The target is a Tobe domain protein from Bacteroidota, or possibly one domain of it, with the sequence: MNILTGKITAIEVSGSLSLVTAVAEDVVLKSIVIETPETASYLQEGRPVKLLFKETEVIIGVGNLSNISLQNRIAGTVSSIEKGSLISRLVINTRLGEIVSVITTRAVEQLNIDINAEVKAMIKTNEMMLSE

The starting binder is a nanobody (VHH) of 122 residues: QVQLQESGGGLVQAGGSLRLSCAASGNTVRDNNMGWYRQAPGKERELVAGISVLGRTKYADSVKGRFTISRDNAKNTVYLQMNSLKPEDTAVYYCAVIESIGSTSLLAVDYWGQGTQVTVSS

Co-folded model of the target and the binder:
Amino acid sequence: MNILTGKITAIEVSGSLSLVTAVAEDVVLKSIVIETPETASYLQEGRPVKLLFKETEVIIGVGNLSNISLQNRIAGTVSSIEKGSLISRLVINTRLGEIVSVITTRAVEQLNIDINAEVKAMIKTNEMMLSE
Amino acid sequence: QVQLQESGGGLVQAGGSLRLSCAASGNTVRDNNMGWYRQAPGKERELVAGISVLGRTKYADSVKGRFTISRDNAKNTVYLQMNSLKPEDTAVYYCAVIESIGSTSLLAVDYWGQGTQVTVSS
Repeated sequence: MNILTGKITAIEVSGSLSLVTAVAEDVVLKSIVIETPETASYLQEGRPVKLLFKETEVIIGVGNLSNISLQNRIAGTVSSIEKGSLISRLVINTRLGEIVSVITTRAVEQLNIDINAEVKAMIKTNEMMLSE
Repeated sequence: QVQLQESGGGLVQAGGSLRLSCAASGNTVRDNNMGWYRQAPGKERELVAGISVLGRTKYADSVKGRFTISRDNAKNTVYLQMNSLKPEDTAVYYCAVIESIGSTSLLAVDYWGQGTQVTVSS
């Protein structure tokens, strides 16, 4: 489980959904939650928040990524690769700290990812969780 | 798709002023950190000014006191006011959506604008 610390800067509500914008080390991150300020008191601008996402939900991008719907993008450098036969565990050094991604070994090979590769760690807004 | 369109470039005499504008699609300016970059002939693209969603600003040392970045969320537009222009400010200026105003890496740029030429004659 990856855990980041940020501060809520905006909340857009539609029905039972909230699109929450948070800032961690001046990096803008977004989460869609099935909570509202009326149902969850921590959903307030200015509140500290933890942003949580599974290692298996971190998508690794290389090169031009302008035509991808993913909104959470964190630039970093690969610091380690634990390469298994089917799955590989990557550690990405970012300005937000270490982020772990678990992807297929075939994807590592197809993207030519090695130690020190410059990558973006990307997370869908609905796979970004919030906690107090 | 994010779209960024710069305007306001042109030819200006040294000591003059220009105001660059960057019109963005949707709510891009409200929701993101924004930056202005420039690329002079034969040089690498460099950050000129950045503005965070929280209103914090950062400037390259070479432009501090002369350039001001600002934004208008209602018009979804970012501005660069350039005063006391010098010939070394001659470059193509790019608007960008950036991951952080604290990063110098071009990898931390999410989207680039088309660019607008600024030429400062002596």

The site spans several strands and loops of the target. It mixes acidic residues (E12, D26, E118) and basic ones (R73, R95, K120) with nonpolar surface at V28, I74 and A75. The nanobody meets it with all three CDRs, chiefly CDR3. Residues are numbered sequentially along each chain, without an antibody numbering scheme. All structures and binding outcomes described here are computed, and none has been measured. Each design is made from the reference, meaning the best design so far, and is compared with it. Mutations are always in the binder, and the first reference is the starting sequence.

The first design carries N33V in CDR1, where the asparagine forms a hydrogen bond to the backbone of target D26. The predicted effect is strongly negative, and no reliable binding pose emerges. Valine has no polar group with which to replace the amide, so the loss of that bond is a likely cause.

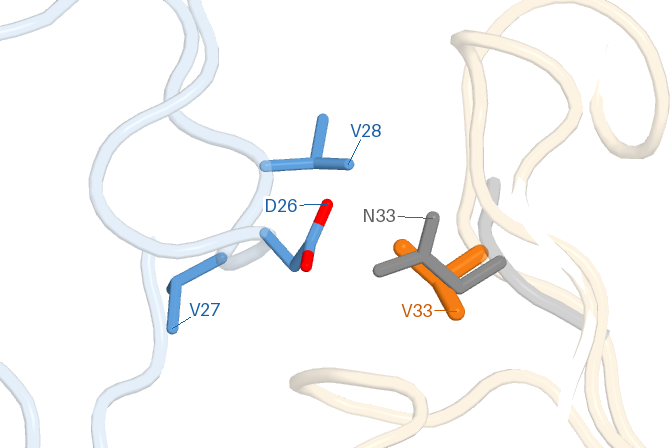
N33V beside target D26, V27 and V28, with the old side chain in gray, the new one in orange and the target's residues in blue. In every panel, a dashed line is a polar contact in that particular model; the description keeps to bonds found in a majority of the models.

V53P changes a CDR2 valine that rests against target V28. Its predicted effect is also strongly negative, leaving the position of the binder uncertain. Proline is nonpolar too, but it restricts the backbone and lacks an amide hydrogen, so it may distort the loop that presents this contact.

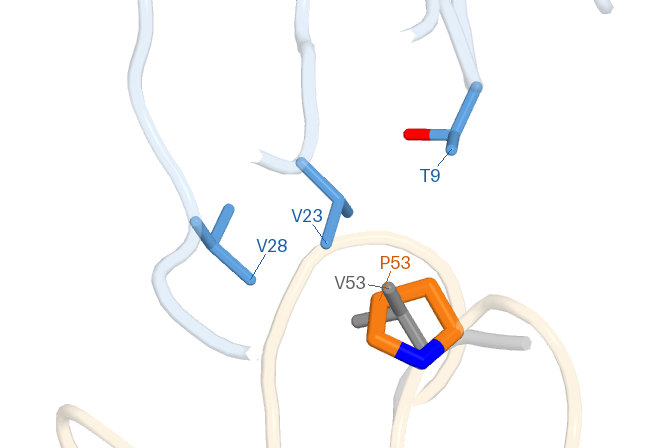
V53P with target T9, V23 and V28.

The next design combines L54F and S100V. In CDR2, L54 only grazes target T9, whereas S100 in CDR3 forms hydrogen bonds to target D26 and R95 and lies against the arginine. Together the mutations have a large negative predicted effect, with no dependable pose. Removing a hydroxyl between charged residues is a plausible cause, although the bulkier phenylalanine could also be responsible.

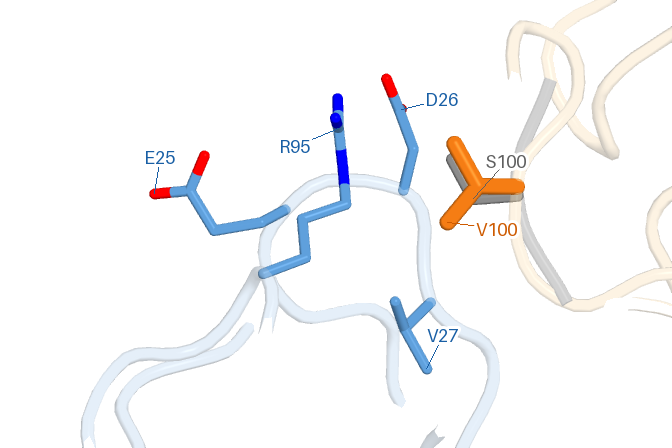
S100V with target E25, D26, V27 and R95.

E99I replaces a CDR3 glutamate that lies along target I74 and A75 and makes a hydrogen bond to the A75 backbone. The prediction is strongly negative, and the complex cannot be modelled with confidence. Although these neighbours are nonpolar, an exposed backbone group needs a polar partner, which isoleucine cannot supply.

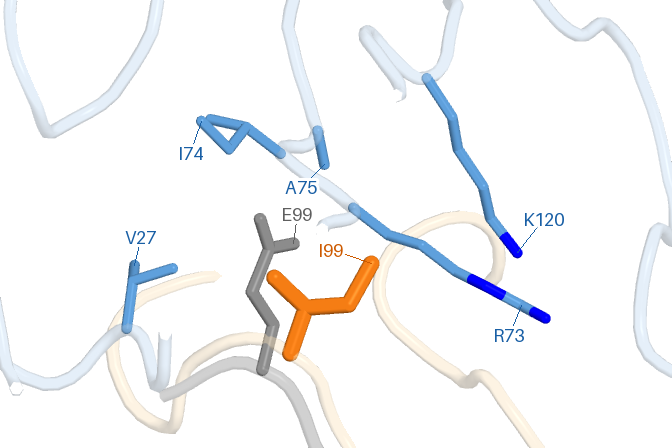
E99I with target V27, R73, I74, A75 and K120.

D31P and D110N each remove an acid. D31, in CDR1, sits near the like charge of target E12, while D110, in CDR3, forms a salt bridge with target K120. For the pair, the predicted effect is strongly negative and the pose unresolved. Any relief of repulsion may be outweighed by the lost salt bridge, by a proline in CDR1, or by both.

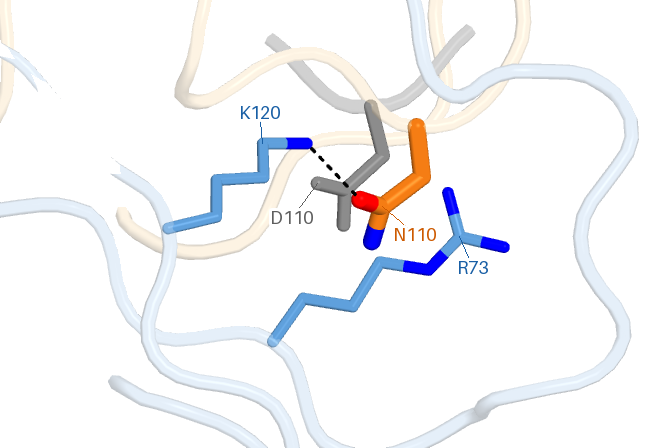
D110N with target R73 and K120.

In CDR3, Y111R exchanges a tyrosine that contacts target S66 and makes a hydrogen bond to target R73. This has a negative predicted effect and yields no trustworthy pose. Arginine gives up the aromatic ring and would bring a positive charge toward R73, either of which could account for the result.

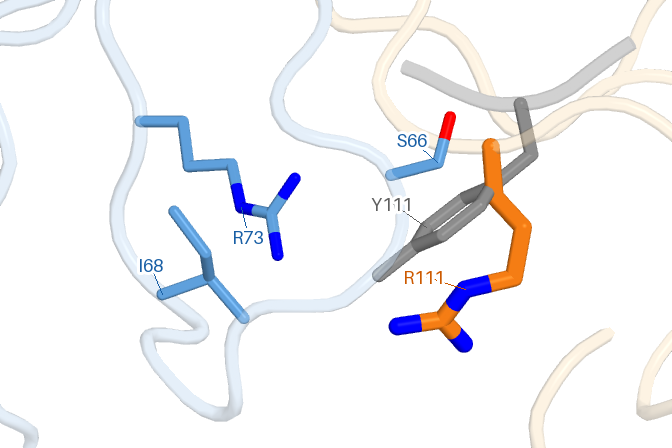
Y111R with target S66, I68 and R73.

Another design pairs S100D with D110Q, altering both the serine bonded to target D26 and R95 and the aspartate paired with target K120. The predicted effect is negative, again without a well-defined complex. A carboxylate at position 100 could repel D26, and glutamine cannot form a salt bridge, but this design does not separate the two.

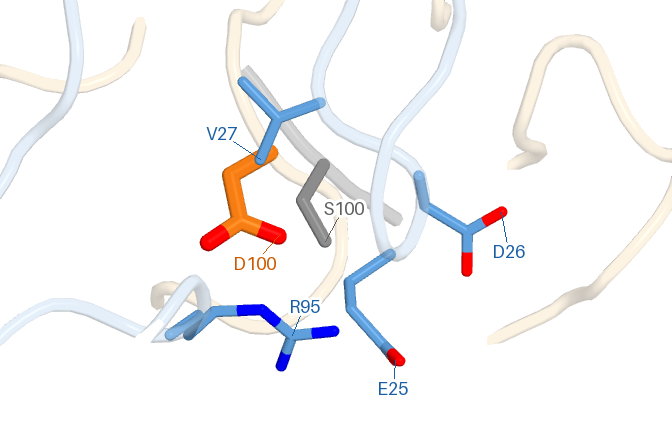
S100D with target E25, D26, V27 and R95.

S52N alters a CDR2 serine that has no consistent contact with the target. The predicted effect is neutral. The asparagine reaches target D26, and the backbone of binder I101 gains a hydrogen bond to the same residue. These added contacts bring no evident benefit, and S52 is retained.

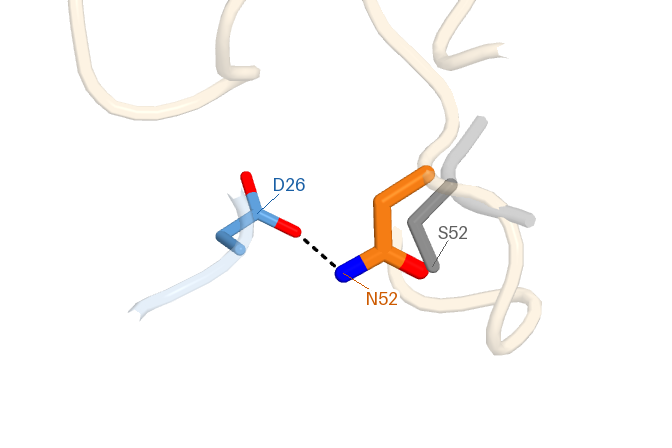
S52N with target D26.

E99M returns to the glutamate that lies on target I74 and A75 and bonds to the A75 backbone. Here the predicted effect is strongly negative, and no convincing pose is found. Methionine is unbranched and close to glutamate in length, so the similar results with methionine and isoleucine suggest that the carboxylate matters more than shape alone.

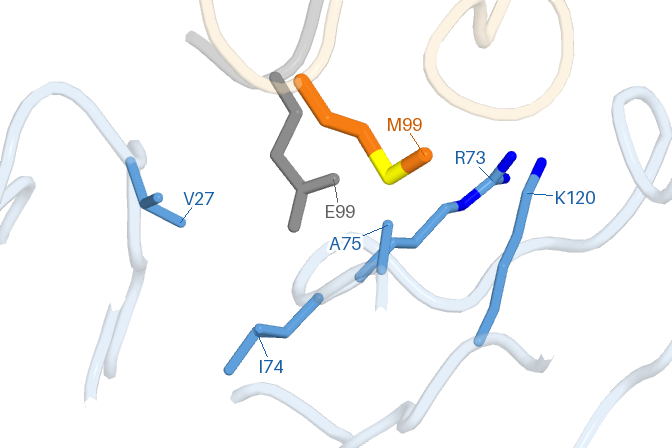
E99M with target V27, R73, I74, A75 and K120.

G102D and S105A are introduced together in CDR3. The glycine just brushes target D26 and R95, and the serine makes no lasting contact. The predicted effect is positive, and this design replaces the starting sequence as the reference. D102 forms a salt bridge with R95, although it also lies near the like charge of D26, while A105 has no regular partner. The salt bridge is the more obvious explanation, but this comparison alone cannot assign the credit.

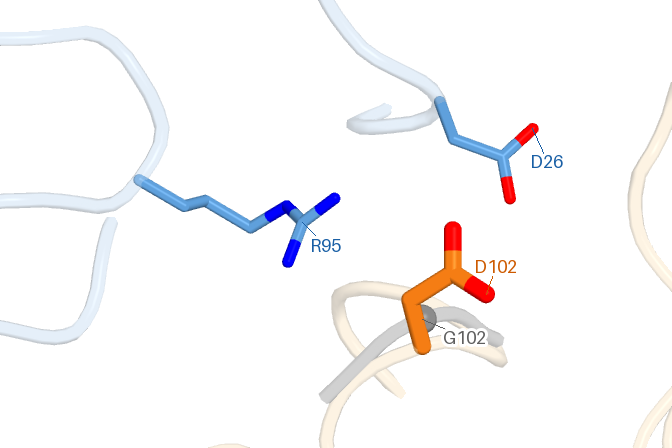
G102D with target D26 and R95.

L107W changes a CDR3 leucine that lies against target A75, E118 and K120, with a backbone hydrogen bond to K120. With a positive predicted effect, it joins G102D and S105A in the reference. The tryptophan covers A75, G76 and E118 and forms a hydrogen bond to E118, while the contacts with K120 drop away. Small residues such as alanine and glycine probably leave room for a broad ring, and the indole NH offers a donor that leucine lacks.

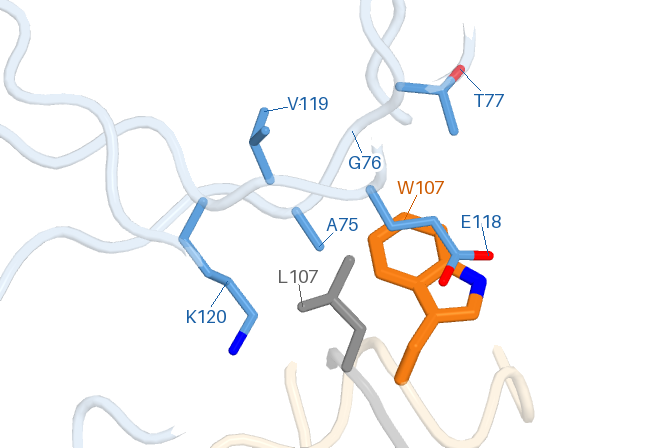
L107W with target A75, G76, T77, E118, V119 and K120.

A105S restores the original serine in place of an alanine with no persistent target contact. The predicted effect is neutral, so the reference keeps A105. The serine finds no partner either, though contacts elsewhere shift. Binder W107 trades target G76 and its hydrogen bond to E118 for V62 and G63, and binder E99 moves its packing from A75 to R95. The indifference of position 105 suggests that G102D supplied the earlier gain, and that the exact contacts of W107 can vary.

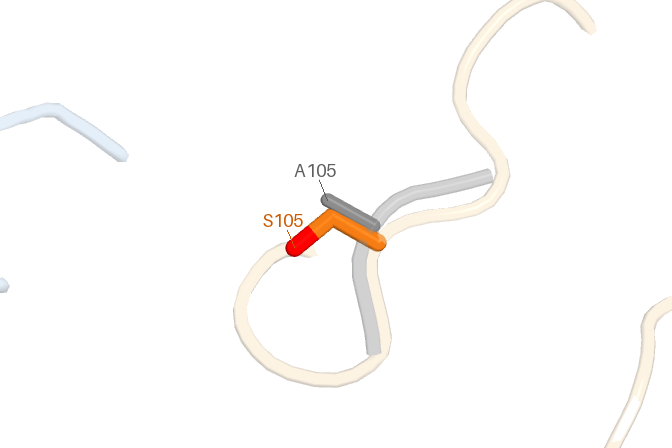
A105S, with no target residue near enough to be drawn.

S100D is now made alone, at a serine that both touches and hydrogen-bonds to target D26 and R95. The predicted effect proves strongly negative. The aspartate forms a salt bridge with R95 but loses contact with D26. Binder D102 is no longer close to D26 either, while binder S52 now touches it, and V53 and L54 meet target V23. A second acid beside D102 and target D26 probably crowds too much negative charge into this region, despite the new salt bridge.

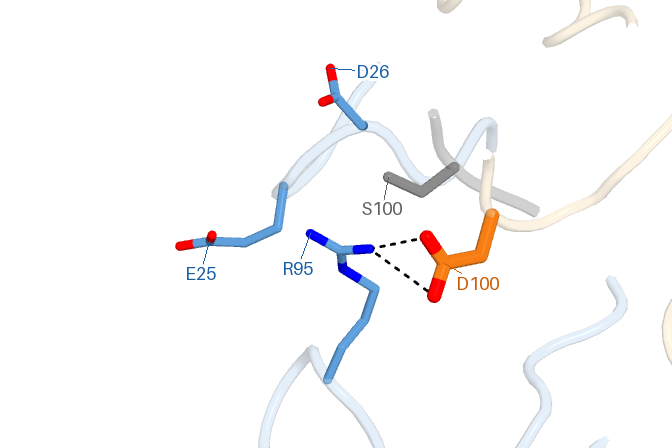
S100D with target E25, D26 and R95.

D110R reverses the charge of the aspartate that pairs with target K120. The result is a large negative predicted effect and a shifted pose. The arginine bonds to the backbone of target Q71 but lies near the like charge of R73. CDR2 gains contacts with target D26 and V23, whereas binder R30 loses its salt bridge with target E12, and binder E99 loses its contact with V27 and its bond to the A75 backbone. Repulsion from the basic patch probably disturbs the whole interface.

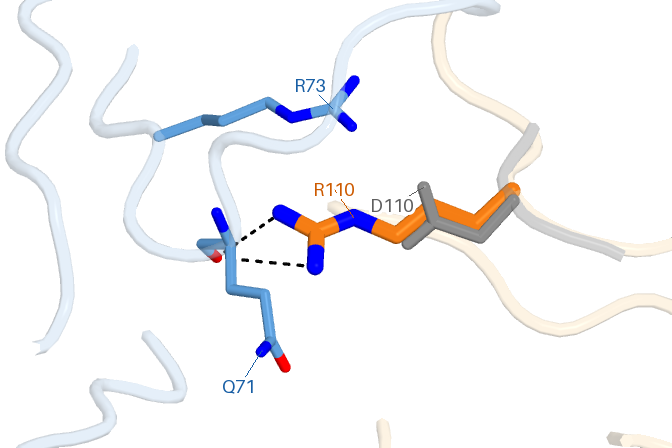
D110R with target Q71 and R73, the old binder being superimposed on the new pose.

V109Q replaces a CDR3 valine that, in the current reference, makes only glancing contact with target K120. Its predicted effect is positive, and it is carried into the reference. The glutamine itself only skims target N64 and K120, but backbone hydrogen bonds appear from binder D102 to target R95, from W107 to K120 and from D110 to N64. Its own contacts do not explain the gain, which may come from a better seating of CDR3.

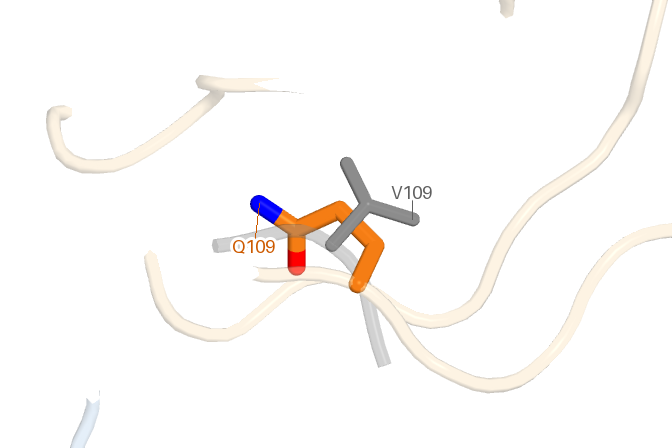
V109Q, with no target residue within drawing range.

D110N is next examined alone. By now the aspartate forms salt bridges with target R73 and K120, lies against L65 and K120, and bonds to the L65 backbone and, through its own backbone, to N64. The predicted effect is negative, and D110 stays. Asparagine makes only a hydrogen bond to K120, and the backbone bonds of binder D102 and W107 disappear. Binder S100 and I101 gain bonds to target D26, while binder D31 approaches the like charge of E12. Because asparagine nearly matches aspartate in shape, the charge appears to be what matters, consistent with the designs containing glutamine or arginine here.

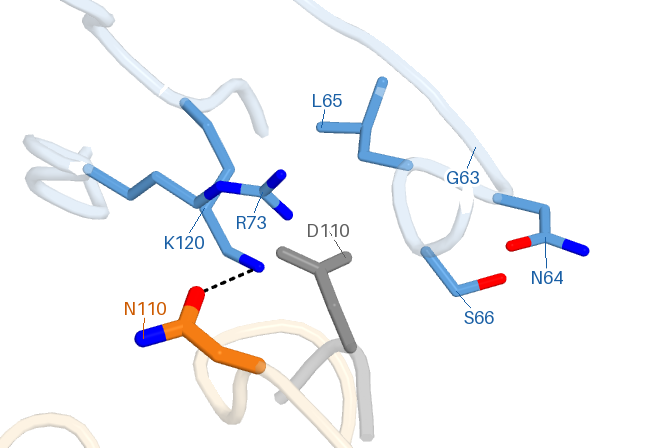
D110N with target G63, N64, L65, S66, R73 and K120.

R56K shortens a CDR2 arginine that forms a salt bridge with target D26 in the reference. The predicted effect is essentially neutral, and R56 is kept. Lysine makes no stable contact, and the backbone bond from binder D102 to target R95 is also lost. Neither interaction therefore seems essential.

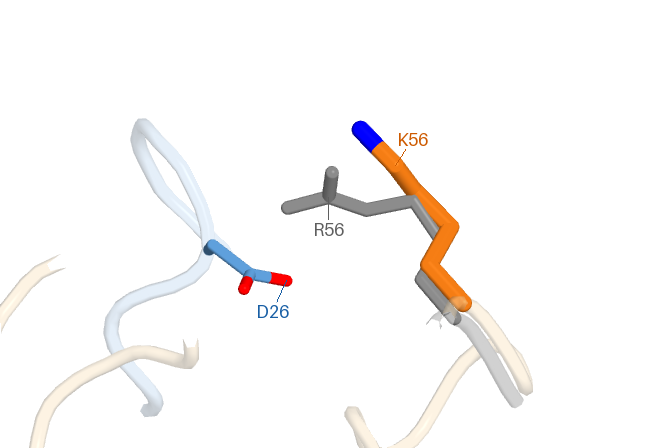
R56K with target D26.

The best design overall carries G102D, S105A, L107W and V109Q, all in CDR3. Their combined predicted effect relative to the start is strongly positive, and the interface is modelled with confidence. Its sequence is: QVQLQESGGGLVQAGGSLRLSCAASGNTVRDNNMGWYRQAPGKERELVAGISVLGRTKYADSVKGRFTISRDNAKNTVYLQMNSLKPEDTAVYYCAVIESIDSTALWAQDYWGQGTQVTVSS

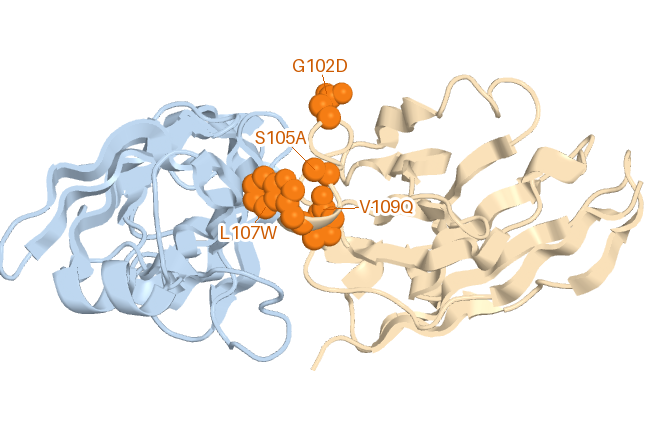
The final complex, with the target in pale blue, the binder in pale orange and the side chains that differ from the start as orange spheres.

For this target, the predictions favor a CDR3 with acids in specific places. These are E99 for the backbone of target A75, D110 for the basic patch of R73 and K120, and probably D102 near R95. Between E99 and D102, they favor the small, neutral, polar S100 beside target D26 and R95. Aromatic side chains suit position 107, where tryptophan covers A75 and G76, and position 111, where tyrosine meets S66 and R73. Glutamine is preferred to valine at 109, apparently for indirect reasons. Outside CDR3, the models favor keeping N33 for the D26 backbone and V53 against V28. Binder R30 also pairs with target E12, though its importance is untested, while positions 52, 56 and 105 tolerate the conservative changes tried.

The same predictions argue against nonpolar replacements at 33 and 99, proline at 53, an acid at 100, arginine at 111, and neutralizing or reversing the charge at 110. They favor judging each new contact by its surroundings, since a salt bridge to R95 accompanies a predicted gain at position 102 and a large predicted loss at position 100.